Side-chain recognition between a minibinder and CheW

The target was CheW from Spirochaetota, a coupling protein of bacterial chemotaxis.

Target sequence: MEITKRKALTGARYLSFVLDQEEYCIEILKIKEIMAMAAVTPIPQTPDFLKGVLNLRGQIIPVIDLRLKFHMPELAYTDRTIIVIVELLLDGEKTLMGLVVDSIKEVVNIPEEKVTKMPYVNSKVKSEFIQGIAESGDGIKIVLDITEVLTEDEFVLLKDLHSAR

Starting design, a 76-residue minibinder: DDDDDDEDELIEEAYEYLLNEARKFFPNYKIKSLSIERDDDGIEFRLILESDDDDDDDDDDDDDNRKTIKYTIPLQ

Modelled complex:
Amino acid sequence: MEITKRKALTGARYLSFVLDQEEYCIEILKIKEIMAMAAVTPIPQTPDFLKGVLNLRGQIIPVIDLRLKFHMPELAYTDRTIIVIVELLLDGEKTLMGLVVDSIKEVVNIPEEKVTKMPYVNSKVKSEFIQGIAESGDGIKIVLDITEVLTEDEFVLLKDLHSAR
Amino acid sequence: DDDDDDEDELIEEAYEYLLNEARKFFPNYKIKSLSIERDDDGIEFRLILESDDDDDDDDDDDDDNRKTIKYTIPLQ
Repeated sequence: MEITKRKALTGARYLSFVLDQEEYCIEILKIKEIMAMAAVTPIPQTPDFLKGVLNLRGQIIPVIDLRLKFHMPELAYTDRTIIVIVELLLDGEKTLMGLVVDSIKEVVNIPEEKVTKMPYVNSKVKSEFIQGIAESGDGIKIVLDITEVLTEDEFVLLKDLHSAR
Repeated sequence: DDDDDDEDELIEEAYEYLLNEARKFFPNYKIKSLSIERDDDGIEFRLILESDDDDDDDDDDDDDNRKTIKYTIPLQ
């Protein structure tokens, strides 16, 4: 009897986190670092959800407040506020960005067949930001597509700031 | 070498272990950072936790205020 088939159904692991009392998650392999909220340098004339940049070991990383990006009520940062540093491949170029979240919850394993694509998850988050939803453990988690969080214009703006003198 | 797929799964398991252990055994601690560093010997995860400051009028126990947890994946 072969026992190998069931390992292929373990799916991928996700970091679950909280925004406005709802649970979201992203693929763990997109994450390069997790850190407590830190001071960022504001950039004039940018959208409010772009809180600014931080210097992480010599690399300038833009920091995006996901509550503001998703038009959620603004919340003062707390001791549990976290910046999740993710790496994205944009136009063939690896790009880091930080995502501010209310708190981290846990790492979960979600089988691929349990992620359901649904275009109408809620009115707070546009459907293009959502890969799908999953029921896991203690509730429903919204799986984000972080490659769609910034528009091309927003990425160009950030890359210009990265290469400025 | 097919180590990219094996390495990815080990990285996922390390994140799961470290973050879930922190929730389980240190529920009053907050995450200061979780970073990884790759070198010739392997991949080292470093999780730094800090306690809430609501009970530390006595600061005679530095180790109770901050925990560093290391997890190393050896590469072959």

All structures and binding effects described here were computed, and experiments would be needed to confirm them.

The binder laid its first helix across the target's Arg13, Ile28, Leu29 and Val107, with binder Glu12 and Glu16 both forming salt bridges to that arginine. Its first strand ran alongside a target strand, binder Lys32 and Leu34 making backbone hydrogen bonds to target Ala36 and Ile34, respectively. This design was the first baseline, meaning the best so far, on which each mutant was built and against which it was judged.

1. The first mutant changed binder glutamate 13 to arginine, glutamate 16 to lysine, arginine 23 to glutamate and isoleucine 31 to valine. Glu13 had grazed the target's Arg13 and Glu16 had paired with it, while Arg23 had bonded to the backbone of target Lys105 and Ile31 had rested on target Ile82. The predicted verdict was greatly reduced binding. No reliable pose emerged. New positive charges near the target's arginine may have repelled it, although no change was tested alone.

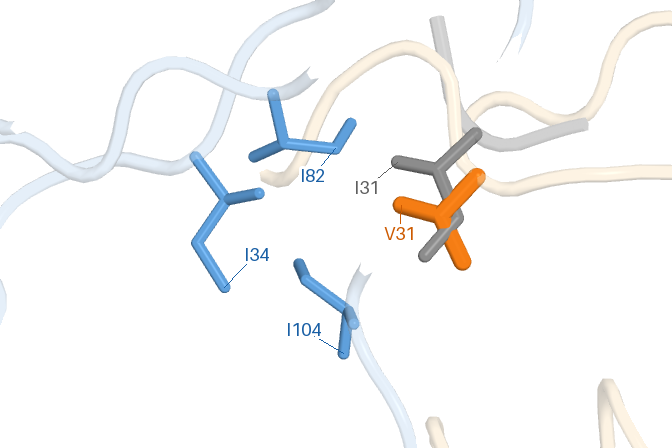
Isoleucine 31 to valine, overlaid on the earlier pose near target Ile34, Ile82 and Ile104, with the old side chain gray, the new one orange and target residues blue. In every panel, a dashed line is a polar contact in that particular model; some don't hold up in repeat predictions, and the text doesn't count them.

2. This mutant combined aspartate 8 to serine, isoleucine 11 to proline, glutamate 16 to phenylalanine and leucine 34 to isoleucine. Asp8 and Ile11 had touched target Leu29, Glu16 target Arg13 and Val107, and Leu34 target Ile34. The predicted result was a large loss of affinity, and the binder could not be placed with confidence. A helix-disrupting proline and a missing salt bridge were both plausible causes.

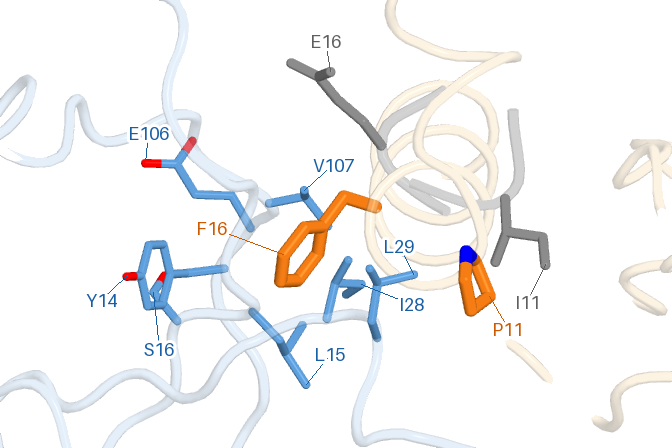
Glutamate 16 to phenylalanine and isoleucine 11 to proline, overlaid on the earlier pose near target Ile28, Leu29 and Val107.

3. Asparagine 20, hydrogen-bonded to the backbone of target Val107, was changed to arginine. Put simply, the binder was predicted to stick about as before. The arginine found no lasting contact, suggesting that the original bond was dispensable. Asparagine was retained.

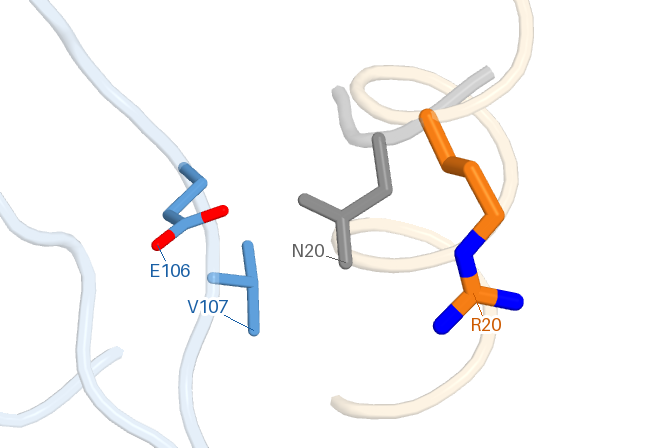
Asparagine 20 to arginine, beside target Glu106 and Val107.

4. Binder isoleucine 31, which lay against target Ile82, was changed to tyrosine. With this change, the target was predicted to find the binder a looser partner. The ring met target Ile104 instead, and may have suited the site less well than a compact aliphatic group.

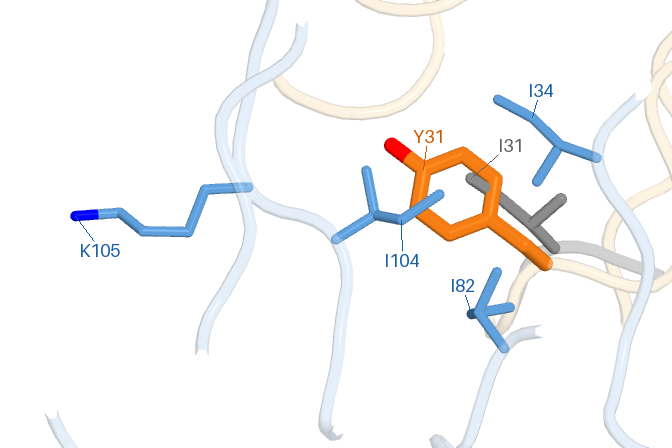
Isoleucine 31 to tyrosine, near target Ile82 and Ile104.

5. Glutamate 13 to leucine, asparagine 20 to glutamine, isoleucine 31 to valine and leucine 34 to glutamate came together. The old residues had met the target's Arg13 (lightly), Val107, Ile82 and Ile34, respectively. Engagement was expected to be severely impaired, and no dependable pose was found. Placing a charge against the target's hydrophobic Ile34 may have contributed.

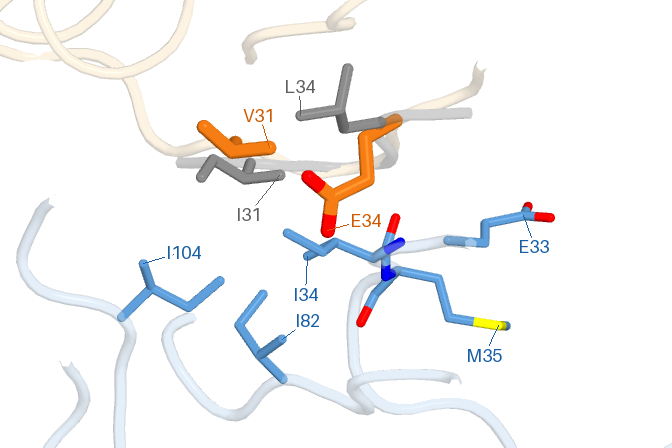
Isoleucine 31 to valine and leucine 34 to glutamate, overlaid on the earlier pose near target Ile34 and Ile82.

6. Binder glutamate 13, only brushing the target's Arg13, was changed to tryptophan. The computed verdict was reduced binding. Tryptophan touched the same arginine just as lightly, so the contacts did not explain the decline.

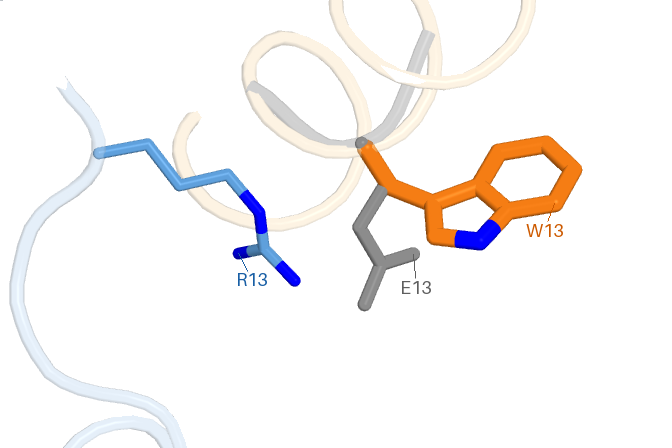
Glutamate 13 to tryptophan, beside target Arg13.

7. The same peripheral glutamate 13 was changed to tyrosine. Predicted affinity stayed about level. The ring reached target Ile3 without evident benefit, and glutamate was kept. Neither a negative charge nor an aromatic ring seemed decisive here.

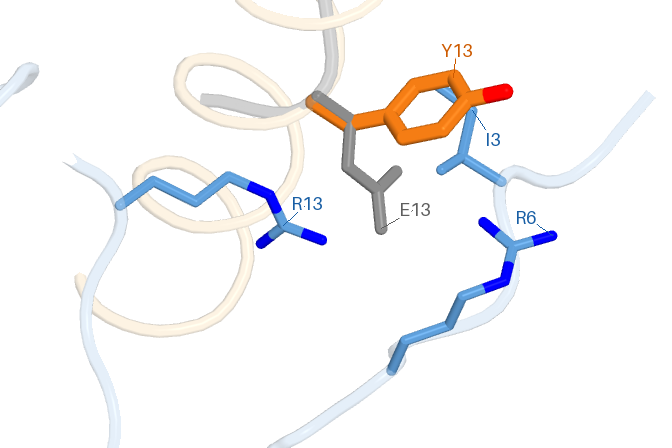
Glutamate 13 to tyrosine, near target Ile3, Arg6 and Arg13.

8. This mutant changed glutamate 12 to glutamine, lysine 30 to isoleucine, serine 33 to phenylalanine and leucine 34 to tryptophan. Glu12 and Lys30 had formed salt bridges with target Arg13 and Asp79, Ser33 had skimmed target Ile34 and Met35, and Leu34 had leaned on that Ile34. The binder was predicted to stick far less tightly, with no trustworthy pose. Lost charge pairs or crowding of the paired strands could have been responsible.

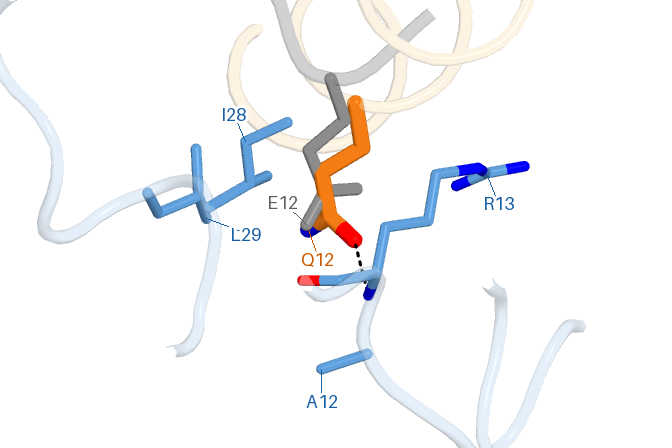
Glutamate 12 to glutamine, near target Arg13, Ile28 and Leu29.

9. Binder serine 35, in contact with target Glu33, was changed to arginine. The target was predicted to find this mutant a tighter partner, and it became the baseline. Arginine kept the Glu33 contact and reached target Arg57, while binder Ile36 settled against target Lys32. The wider contact, perhaps helped by the nearby glutamate's negative charge, apparently outweighed repulsion between the arginines.

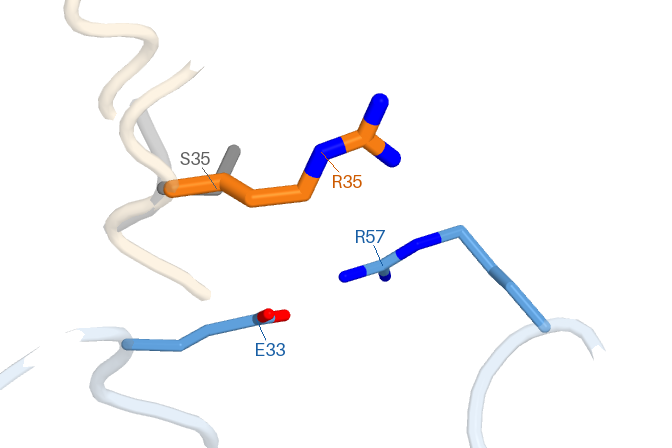
Serine 35 to arginine, with target Glu33 and Arg57.

10. The next mutant carried glutamate 12 to alanine, glutamate 16 to phenylalanine, asparagine 20 to aspartate and isoleucine 31 to alanine. Both glutamates had paired with target Arg13, Asn20 had bonded to target Val107, and Ile31 had only grazed target Ile34, Ala36 and Ile82 in this baseline. Engagement was predicted to be greatly weakened, and the pose was unresolved. Removing both acidic partners of the arginine was a likely, though unisolated, cause.

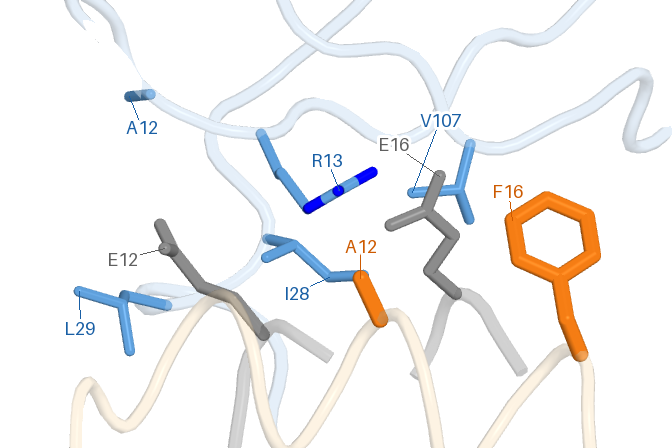
Glutamate 12 to alanine and glutamate 16 to phenylalanine, near target Arg13, Leu29 and Val107.

11. Binder isoleucine 31, with those same light contacts, was changed to leucine. The predicted verdict was essentially unchanged binding, and isoleucine stayed. Leucine nestled against target Ile34 and Met35. The site seemed to accept a similarly sized aliphatic group more readily than it had tyrosine.

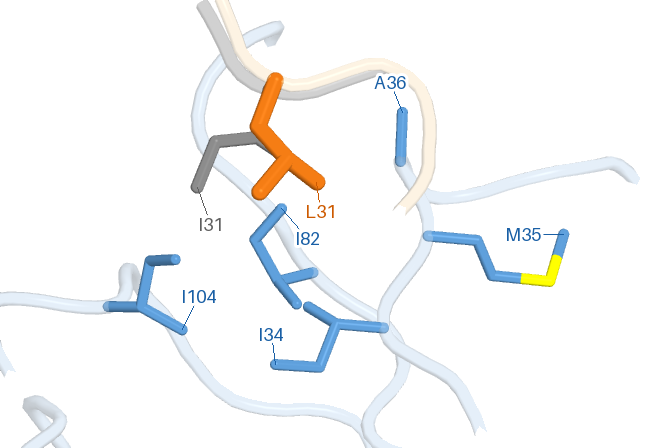
Isoleucine 31 to leucine, near target Ile34, Met35 and Ile82.

12. Binder tyrosine 15, which lay on target Ile28 and hydrogen-bonded to the backbone of target Ile31, was changed to arginine. Predicted affinity fell steeply, leaving no confident placement. A flexible, charged side chain was probably a poor substitute for a ring on this hydrophobic patch.

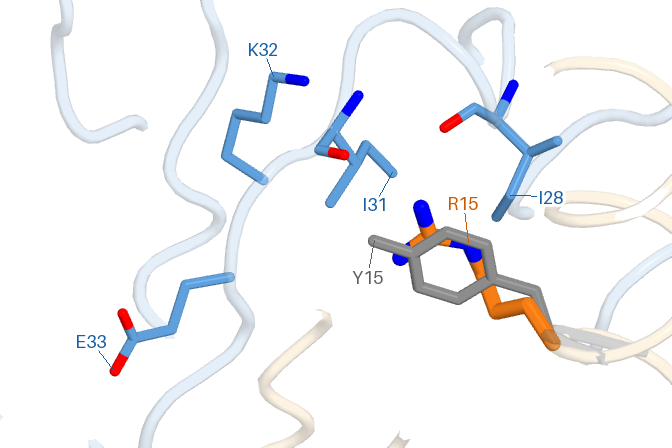
Tyrosine 15 to arginine, overlaid on the earlier pose near target Ile28 and Ile31.

13. Glutamate 12, salt-bridged to target Arg13 and touching target Ile28 and Leu29, was changed to phenylalanine. In short, the binder was predicted to hold about as tightly, and the baseline stood. The pose shifted, bringing the ring onto target Arg13, Val107 and Val108. Binder Tyr15 lost its hydrogen bond and Glu16 its salt bridge, so new nonpolar contact apparently offset lost polar bonds.

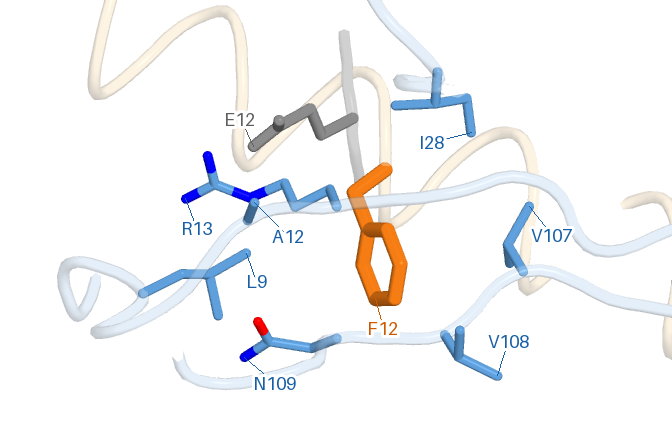
Glutamate 12 to phenylalanine, near target Arg13, Val107 and Val108.

14. This mutant joined glutamate 9 to aspartate, lysine 30 to arginine, glycine 42 to isoleucine and aspartate 52 to asparagine. Glu9 had brushed target Lys7, and Gly42 had made no persistent contact. Lys30 had paired with target Asp79 beside target Arg80, while Asp52 had sat near Asp79, a like charge. The target was predicted to find this a tighter partner, and all four changes entered the baseline. Arg30 kept the salt bridge, Asn52 hydrogen-bonded to Asp79, and Asp9 and Ile42 had no steady hold on the target. Exchanging repulsion for a hydrogen bond was a plausible explanation, but no change could be credited alone.

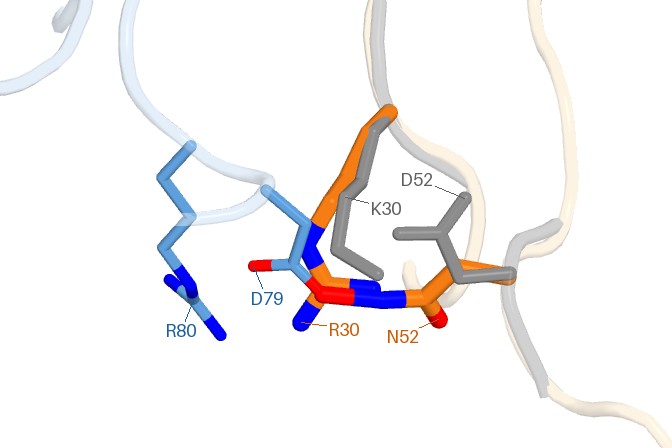
Lysine 30 to arginine and aspartate 52 to asparagine, with target Asp79 and Arg80.

15. Aspartate 8 to glutamate, glutamate 12 to tyrosine, tyrosine 15 to phenylalanine and isoleucine 36 to phenylalanine were combined. Asp8 had touched target Leu29, Glu12 target Arg13, Ile28 and Leu29, and Tyr15 target Ile28 and Ile31, while Ile36 had skimmed target Ile31 and Lys32. Engagement was expected to be roughly preserved, and the changes were not kept. In a shifted pose, Glu8 bonded to the backbone of target Arg13, Tyr12 reached target Val107 and Val108, Phe15 added target Ile34 and Val107, and Phe36 rested on target Lys32. Binder Asp9 replaced Glu16 as the arginine's salt-bridge partner. Gains and losses seemed to balance.

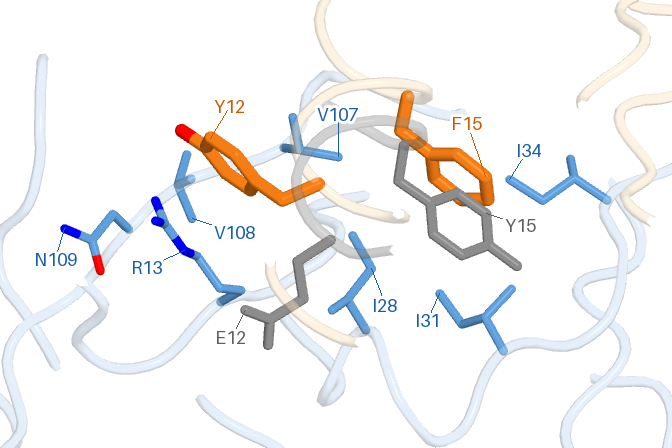
Glutamate 12 to tyrosine and tyrosine 15 to phenylalanine, near target Arg13, Ile28, Ile34 and Val107.

16. Glutamate 12, still paired with target Arg13, was changed to phenylalanine on the newer baseline. The computed verdict was little change in binding, so glutamate remained. The pose again moved, setting the ring on target Arg13, Val107 and Val108. Binder Tyr15 left target Ile31 for Val107, and binder Asp9 took over the salt bridge from Glu16. This looked like an alternative fit of similar quality.

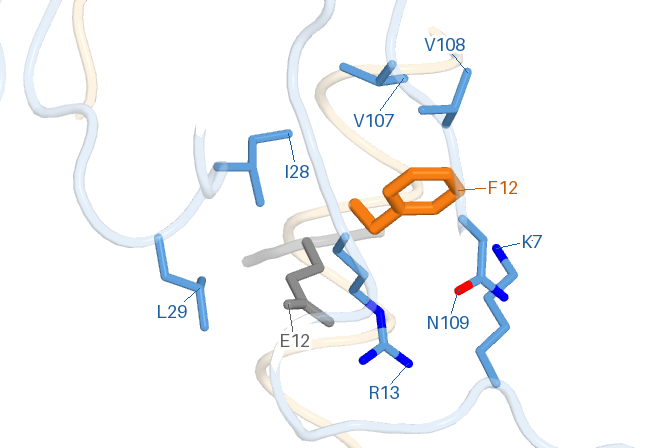
Glutamate 12 to phenylalanine, with target Arg13, Ile28, Val107 and Val108.

17. Glutamate 16, which paired with target Arg13 and touched target Val107, was changed to glutamine. The prediction was a large loss of affinity. Glutamine hydrogen-bonded to the Val107 backbone but left the arginine, while binder Asn20 and Ile31 lost their packing against target Val107 and Ile82. Since the two side chains are similar in size, the charge probably mattered. Mutants that had tolerated losing this bridge had all shifted pose with a ring at position 12.

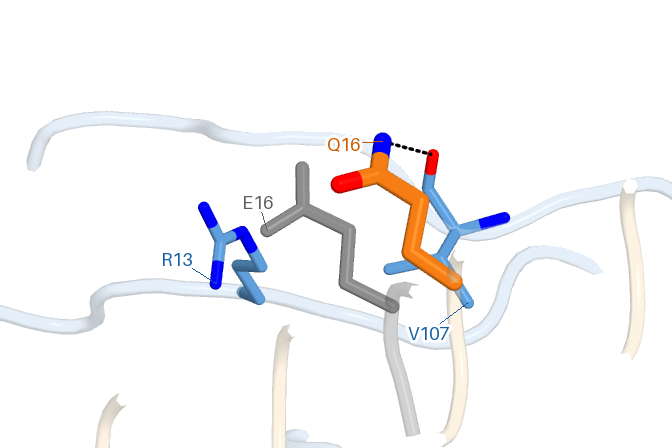
Glutamine in place of glutamate 16, with target Arg13 and Val107.

The best design was mutant 14, carrying serine 35 to arginine, glutamate 9 to aspartate, lysine 30 to arginine, glycine 42 to isoleucine and aspartate 52 to asparagine. It was predicted to bind far better than the starting design, through a confidently modelled interface.

Final sequence: DDDDDDEDDLIEEAYEYLLNEARKFFPNYRIKSLRIERDDDIIEFRLILESNDDDDDDDDDDDDNRKTIKYTIPLQ

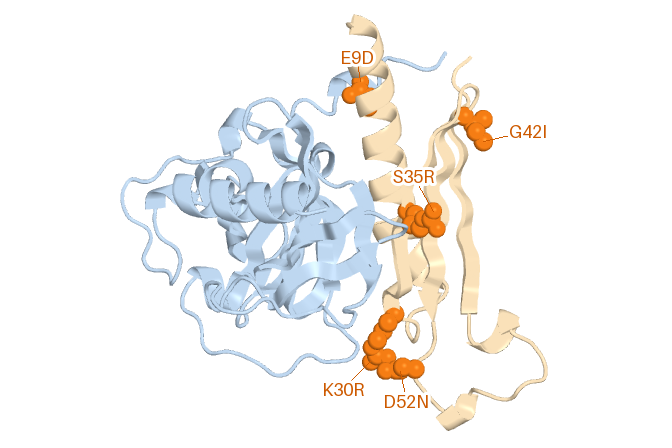
The final complex, with the target pale blue, the binder pale orange and side chains that differ from the start shown as orange spheres.

On the binder's helix, the predictions favored glutamate at position 16 facing target Arg13, and an aromatic ring at 15 against target Ile28. Position 12 accepted glutamate or, with a shifted pose, an aromatic residue, while Ile11 and Leu19 covered target Leu29 and Val107. Along the paired strand, the favored design kept leucine at 34, a medium-sized aliphatic residue at 31 and arginine at 35. Near target Asp79, it had a positive charge at 30 and a neutral hydrogen-bond donor at 52, although these were tested only as part of a group. The predictions argued against glutamine at 16, arginine at 15, tyrosine at 31 and tryptophan at 13, and every combination that replaced Glu16 or Leu34 fared badly.